Designing a nanobody against 7,8-dihydroneopterin aldolase

How does a binder hold on to a surface where alanines and aromatic rings lie among charged side chains? Covering the nonpolar parts can pay, but burying a charge without a partner is costly. That is the problem posed by this largely helical site on a gammaproteobacterial 7,8-dihydroneopterin aldolase. All structures and binding outcomes here are predictions, with no affinity measurements behind them.

The target: MSDNVFIENIPTQAVIGVHTFEKAAAQKLLVSVEMATDIRQAAETDDIQYALDYDAISRFIDEFVRASRYALLEALAENLAAALFANFAMQSITLRLQKPGAITYTQQVGLLIHRQRPQD

The starting nanobody: DVQLQESGGGSVQAGGSLTLSCTASGLGISRSIMGWYRQAPGKERELIATILDNGGVIYKDSVQGRFIITRDNTGDNTKSTVTLQMNRLKPEDTAVYYCNTVYPGTYRATWGQGTRVTVSS

Predicted structure:
Amino acid sequence: MSDNVFIENIPTQAVIGVHTFEKAAAQKLLVSVEMATDIRQAAETDDIQYALDYDAISRFIDEFVRASRYALLEALAENLAAALFANFAMQSITLRLQKPGAITYTQQVGLLIHRQRPQD
Amino acid sequence: DVQLQESGGGSVQAGGSLTLSCTASGLGISRSIMGWYRQAPGKERELIATILDNGGVIYKDSVQGRFIITRDNTGDNTKSTVTLQMNRLKPEDTAVYYCNTVYPGTYRATWGQGTRVTVSS
């Protein structure tokens, strides 16, 4: 019953992993996010103050990921979801994190998570 | 429960420095993401600096190079102190500054009451 907005394939990079070679250089990532939000007030008023700011969210994701140094992609995703809920108004988040060309016989591997904003 | 206490606000002349402090306590607090936000009169609250549990830092462009966020955790992981060193302050930095914490997994966020910073020309 909810409207979703989405941003696909944000190009970013992060240091991920536990091995010395993984920590020496950032790995490229693609991040996609789908967010549940009620768009009706923005649509009725045609006023950007009532809409999710796609540019701000995209920049936030890129900056967060570039600053992160988690061992696991799972930890990166969980912490990114927490930061998004703390800074934006969406009710739920679907995050896809992809490592382009991570293994020799597939083009991408990655993680997909679904999370809801906590209630009191 | 997470408890937050902010301190260090005040008035300074342009070009001066201030240090803000935020002490957070709670079970497993060292795993939280902590940040500083500010709200100038008539403006929306904005994130200015973030520090991750592993020490990564993110700065808003307007404070990059002038503000330094650091974090110190107790060894039992129940207390964390985040410091914001603010240098070369400008009148545009005048705002109420807020600290927050958020835990991954639960997504529970706690906010401080705010500390006022006034920078006069």
């Amino acid at each position: 019953m909810s409207d979703n907005v989405f941003i696909e394939n944000i190009p970013t990079q992060a240091v991920i992993g536990v091995h010395t070679f993984e920590k020496a250089a950032a790995q490229k990532l693609l991040v996609s996010v789908e967010m549940a939000t009620d768009i009706r007030q923005a649509a009725e008023t045609d006023d950007i103050q009532y809409a999710l700011d796609y540019d701000a969210i995209s920049r936030f994701i890129d900056e967060f990921v570039r600053a992160s140094r988690y061992a696991l992609l799972e930890a990166l995703a969980e912490n990114l979801a927490a930061a998004l809920f703390a800074n934006f108004a969406m009710q739920s988040i679907t995050l896809r994190l992809q490592k382009p060309g991570a293994i020799t016989y597939t083009q991408q591997v990655g993680l997909l998570i679904h999370r809801q904003r906590p209630q009191d | 429960d997470v408890q937050l206490q902010e301190s260090g606000g005040g008035s300074v002349q342009a070009g001066g420095s201030l240090t803000l402090s935020c002490t957070a306590s709670g079970l497993g607090i060292s795993r939280s993401i902590m940040g500083w936000y500010r709200q100038a009169p008539g403006k929306e609250r904005e994130l200015i600096a973030t520090i991750l549990d592993n020490g990564g830092v993110i700065y808003k462009d307007s404070v990059q190079g002038r503000f330094i966020i650091t974090r110190d955790n107790t060894g039992d992981n129940t207390k964390s102190t985040v410091t914001l060193q603010m240098n070369r302050l400008k009148p545009e930095d005048t705002a109420v500054y807020y600290c927050n914490t958020v835990y991954p997994g639960t997504y529970r966020a706690t906010w401080g009451q705010g500390t006022r910073v006034t920078v006069s020309s």

Numbering runs sequentially along each chain and follows no antibody scheme. Every swap is in the nanobody, and each variant is compared with the working design, the best one so far.

How does A109T affect the binder? Ala109, in CDR3, has no lasting contact with the target.

Result: It is predicted to outperform the starting nanobody and becomes the working design. Thr109 grazes the target's Ala86, and the binder's Leu52 gains contact with target Ala67. The larger side chain may help fill the edge of the interface.

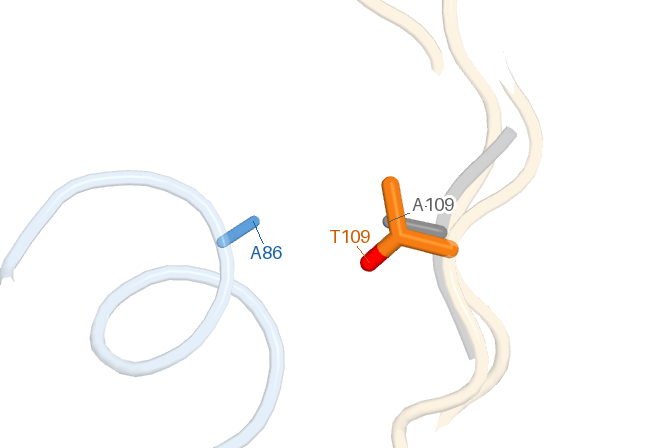
A109T beside target Ala86, with the old side chain gray, the new one orange and target residues blue. Here and below, any dashes link polar atoms that lie close in one sampled model; the text counts only contacts that most of the models share.

Is any binding benefit expected from R31F, D53R and V57I together? Arg31 in CDR1 brushes the target's Asn79. In CDR2, Asp53 hydrogen-bonds to target Tyr70, and Val57 skims target Ala67.

Result: None; they are predicted to be a serious liability. No reliable binding arrangement emerges. Replacing Asp53 with a long, positive side chain could disrupt the bond to Tyr70, but the blame cannot be assigned to one swap.

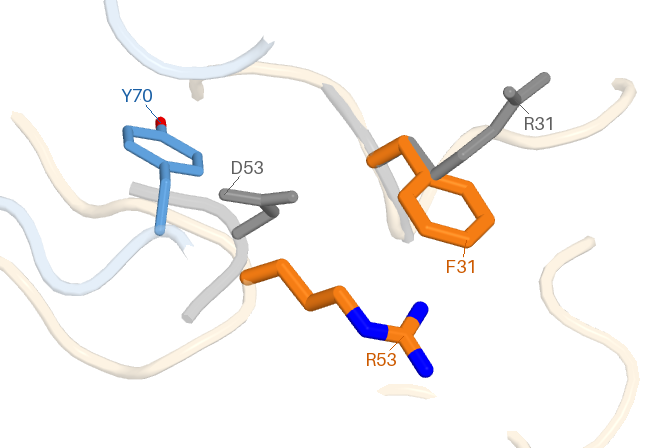
D53R and R31F with target Tyr70, laid onto the earlier design's pose.

Do the predictions make G105E worth synthesizing? Gly105, in CDR3, hydrogen-bonds through its backbone to the target's Glu78.

Result: No, it is predicted to bind far worse. Glu105 only grazes Glu78, the backbone bond disappears, and the binder's Pro104 loses its contact with Glu78 too. Repulsion between the carboxylates is the likely cause.

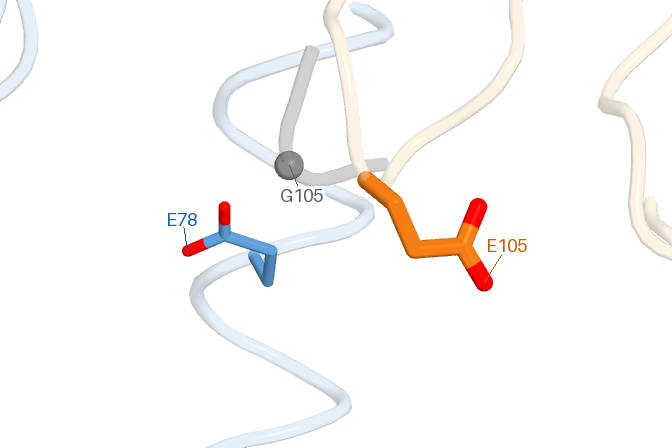
G105E beside target Glu78.

What does I58N do to the modelled strength of the complex? Ile58, in CDR2, rests against the target's Glu63, Phe64 and Ala67.

Result: It is predicted to weaken it greatly, and the nanobody can no longer be placed with confidence. A polar amide is presumably a poor cover for a phenyl ring and an alanine methyl.

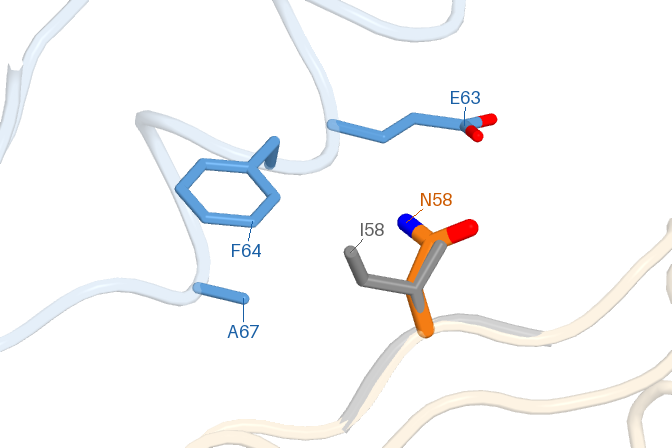
I58N near target Glu63, Phe64 and Ala67, laid onto the earlier design's pose.

Is N54T expected to out-bind the working design? Asn54, in CDR2, lies against the target's Arg69 and hydrogen-bonds to its backbone.

Result: Yes, it comes out ahead in the prediction, and the swap is kept. Thr54 gives up the hydrogen bond but contacts both Arg69 and Tyr70, while the binder's Asp53 also settles against Tyr70. A closer fit to that ring seems to outweigh the lost bond.

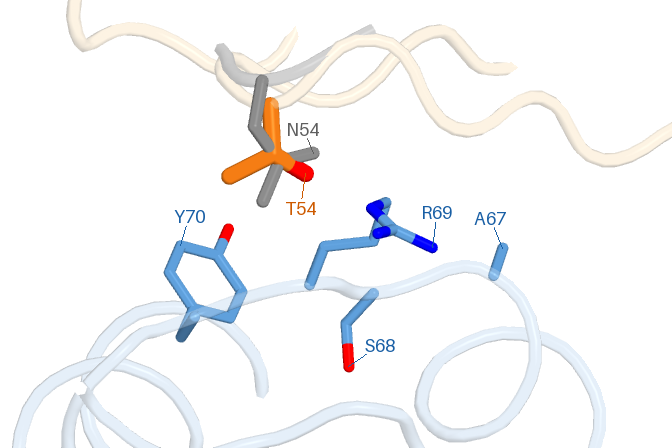
N54T beside target Ala67, Ser68, Arg69 and Tyr70.

After I58E, is the binder predicted to hold the target more or less avidly? Ile58 still covers the target's Glu63, Phe64 and Ala67.

Result: Far less avidly, the modelling suggests, with no dependable placement. Glutamate would bring a charge onto a nonpolar patch, next to the like charge of Glu63. Since neutral asparagine also fares badly, losing the hydrophobic cover probably matters in itself.

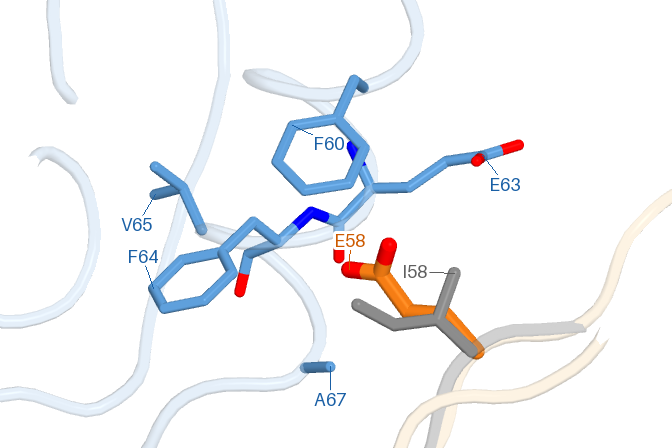
I58E near target Phe60, Glu63, Phe64, Val65 and Ala67, laid onto the earlier design's pose.

How does a variant with I33L, G56L and Y107N compare? Ile33 in CDR1 contacts the target's Phe64 and Asn79, and Gly56 in CDR2 just reaches Ala67. Tyr107 in CDR3 lies across target Glu78, Ala81, Ala82, Phe85, Arg115 and Pro118, hydrogen-bonding to Glu78 and Arg115.

Result: It is expected to underperform the working design by a wide margin, and no convincing complex forms. Asparagine seems too small to replace so broadly engaged a ring, though either leucine could also contribute.

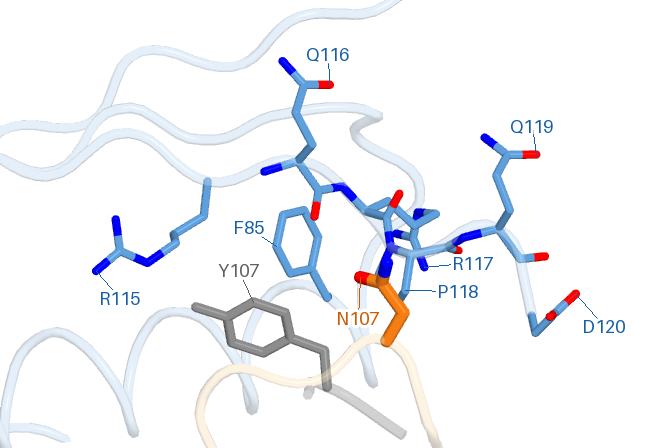
Y107N near target Phe85 and the stretch from Arg115 to Asp120, laid onto the earlier design's pose.

Does L52G bring any computed binding benefit? Leu52, in CDR2, nestles against the target's Phe64, Ala67 and Ser68.

Result: None; the predicted loss is large, and the binder's position becomes uncertain. Removing the side chain likely leaves a cavity over Phe64 and may loosen the loop.

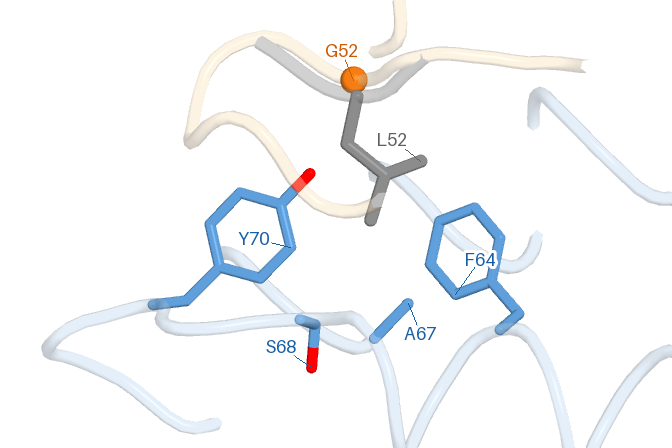
L52G near target Phe64, Ala67, Ser68 and Tyr70, laid onto the earlier design's pose.

Would I33Y, T54W and I58M together be worth making? Ile33 and Ile58 both touch the target's Phe64, among other residues, while Thr54 meets Arg69 and Tyr70.

Result: No, this variant is expected to bind far worse, and it yields no trustworthy arrangement. The bulky rings may crowd the interface, or flexible methionine may fit less well than isoleucine. The effects cannot be separated.

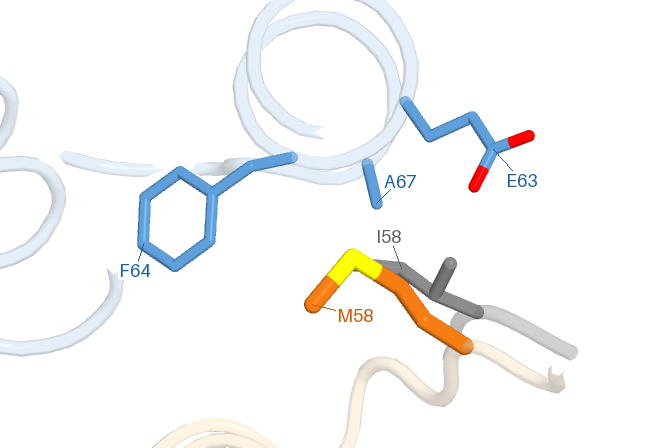
I58M with target Glu63, Phe64 and Ala67.

What do V102A, Y103S and Y107F, all in CDR3, do to the complex? Val102 contacts the target's Ala82 and Ala86, and Tyr103 brushes Ala82. Tyr107 spans the patch around Phe85, with its bonds to Glu78 and Arg115.

Result: They are predicted to strengthen it, and all three enter the working design. Ala102 keeps only Ala82, which Ser103 still brushes. Phe107 covers the same patch without the hydrogen bonds.

Elsewhere, the binder's Ile33 reaches target Ala83, and its Arg108 meets Pro118 and forms a salt bridge with Asp120. The binder's Asp61 is also no longer close to the like charge of target Glu63. Smaller side chains may let the nanobody seat better, but no single swap can take the credit.

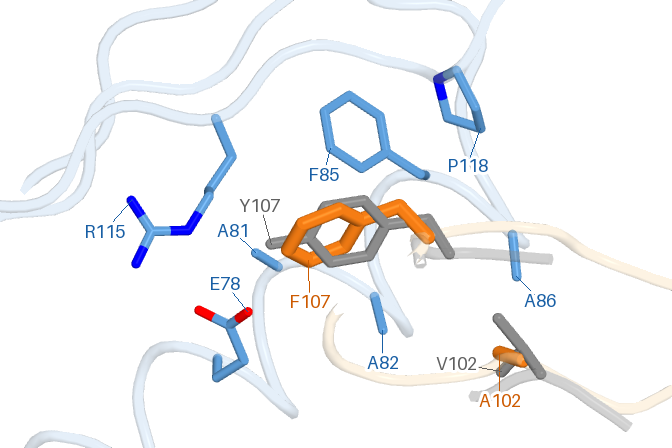
Y107F and V102A with target Glu78, Ala81, Ala82, Phe85, Ala86, Arg115 and Pro118.

Is V57I alone expected to out-bind the working design? Val57 makes only glancing contact with the target's Ala67.

Result: No, the prediction is roughly a tie, so valine stays. Ile57 touches Ala67 just as lightly. This suggests that R31F or D53R did the damage in the earlier combination, although the working design has changed since.

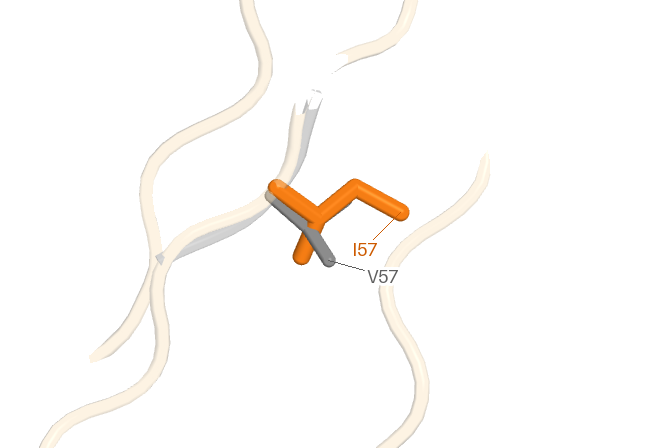
V57I, with no target residue close enough to be drawn.

With R108D, is the modelled binding more or less avid? Arg108, in CDR3, leans on the target's Pro118 and pairs with Asp120.

Result: Less avid, according to the prediction. Asp108 hardly reaches Pro118, and the salt bridge is gone. A short, negative side chain is presumably a poor neighbor for Asp120.

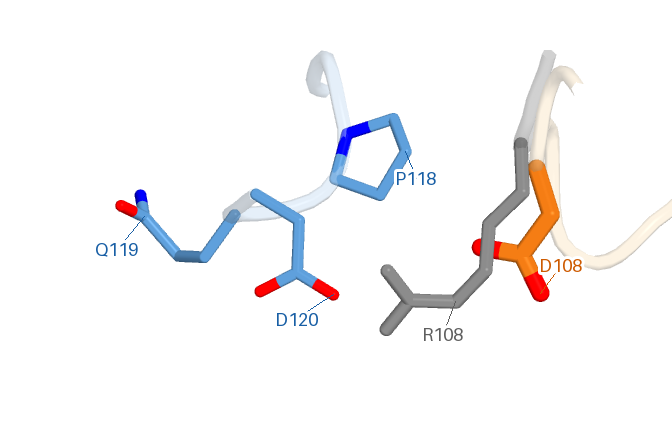
R108D beside target Pro118, Gln119 and Asp120.

How do R31L, D53P and F107Y together affect the binder? Arg31 brushes the target's Asn79, Asp53 touches and hydrogen-bonds to Tyr70, and Phe107 covers the patch around Phe85.

Result: The variant is predicted to underperform the working design. Leu31 still brushes Asn79, while Pro53 touches Tyr70 without the bond. Tyr107 regains hydrogen bonds to Glu78 and Arg115 but no longer rests against Glu78, and the binder's Gly105 loses its backbone bond to that residue. The restored bonds apparently fail to offset the losses, though no swap is isolated.

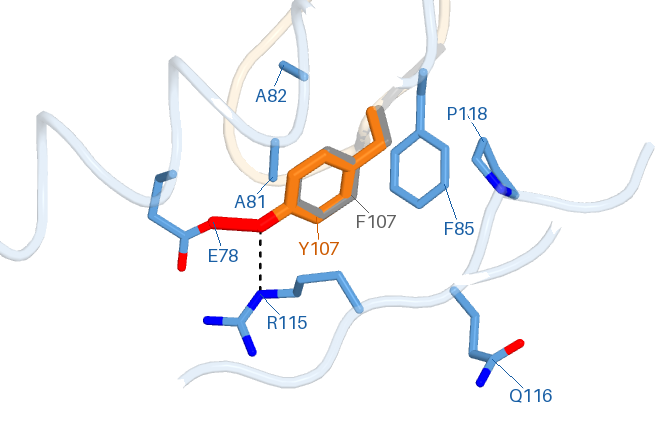
F107Y with target Glu78, Ala81, Ala82, Phe85, Arg115, Gln116 and Pro118.

Is anything gained from G105Y? Gly105 makes its backbone hydrogen bond to the target's Glu78.

Result: Neither benefit nor harm is predicted, and glycine stays. Tyr105 makes no persistent contact with the target. Since both added bulk and loss of the bond are tolerated here, charge looks the better explanation for G105E.

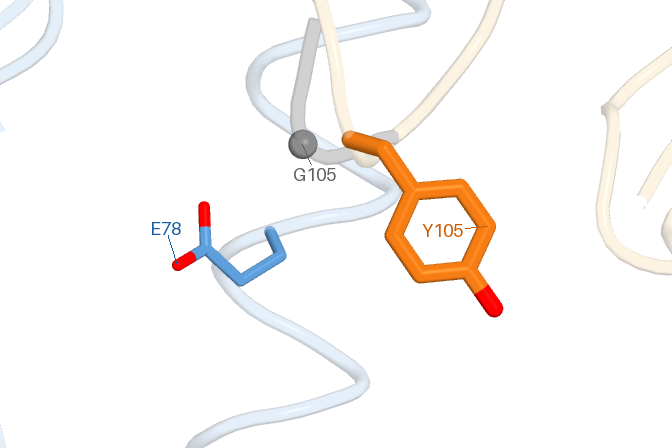
G105Y near target Glu78.

Is L52I worth synthesizing, judging by its predicted affinity? Leu52 sits on the target's Phe64, Ala67 and Ser68.

Result: No, it is predicted to bind worse. Ile52 touches the same residues, and the binder's Thr54 even gains a hydrogen bond to the backbone of target Arg69. The contacts do not explain the loss; perhaps branching nearer the backbone suits this spot less well.

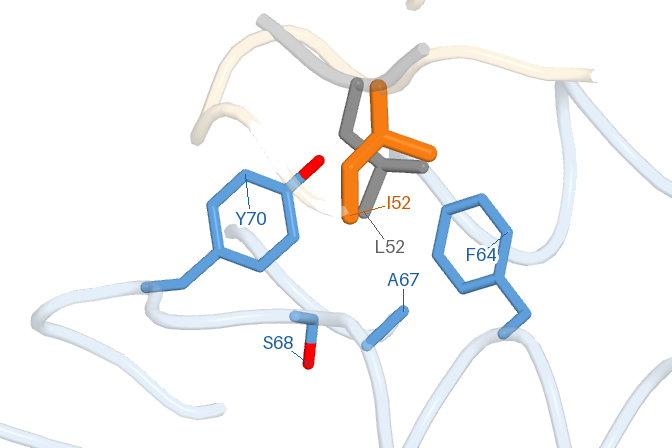
L52I with target Phe64, Ala67, Ser68 and Tyr70.

What does I29V do to the computed strength of the complex? Ile29, in CDR1, has no regular contact with the target.

Result: Nothing notable is predicted, so isoleucine stays. Val29 also keeps clear of the target, which probably explains why trimming it matters so little.

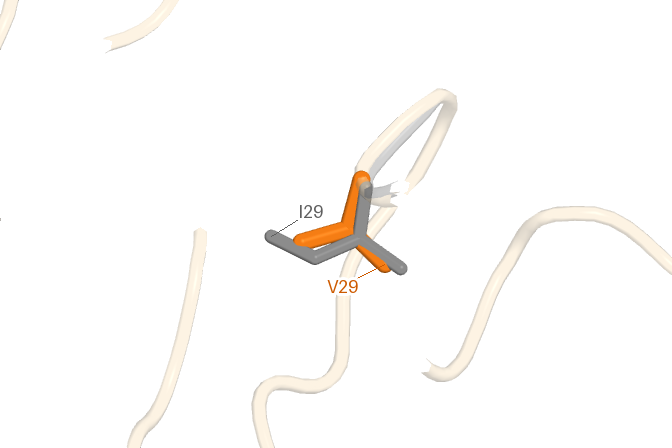
I29V, with no target residue near enough to be drawn.

The best design overall carries N54T, V102A, Y103S, Y107F and A109T. It is predicted to bind far better than the starting nanobody, with a confidently modelled interface.

Its sequence: DVQLQESGGGSVQAGGSLTLSCTASGLGISRSIMGWYRQAPGKERELIATILDTGGVIYKDSVQGRFIITRDNTGDNTKSTVTLQMNRLKPEDTAVYYCNTASPGTFRTTWGQGTRVTVSS

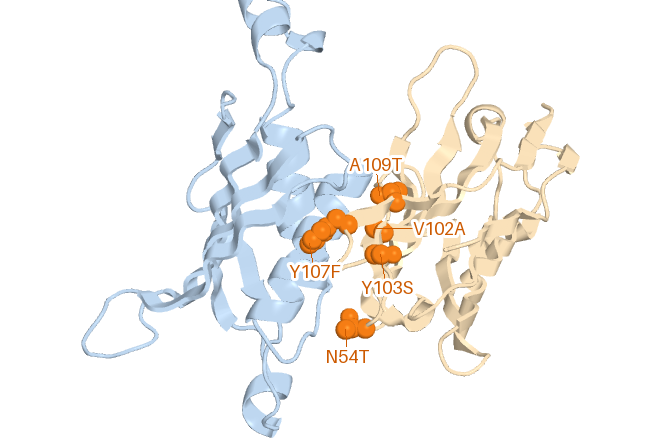
The whole final complex, with the target pale blue, the binder pale orange and side chains that differ from the start as orange spheres.

So what does this target want? The predictions favor a fitted hydrophobic cover over its Phe64 and Ala67, with leucine preferred at binder position 52 and isoleucine at 58. Ile33 joins them on Phe64, though it is never varied alone. They also favor threonine at 54, with Asp53 alongside, against target Tyr70. In the framework, the untested Tyr37 and Leu47 meet target Asn87 and Phe60.

In CDR3, the favored design lays an aromatic ring at 107 across the target's Ala81, Ala82, Phe85 and Pro118, apparently with no need for a hydroxyl. It has small residues at 102 and 103, adopted together with that phenylalanine, plus threonine at 109 beside target Ala86 and a long, positive side chain at 108 for target Asp120.

The predictions argue against polar or charged residues at 58, removing or reshaping Leu52, and acids at 105 or 108, where the target already presents a negative charge. Conservative swaps at 29 and 57 are expected to change little.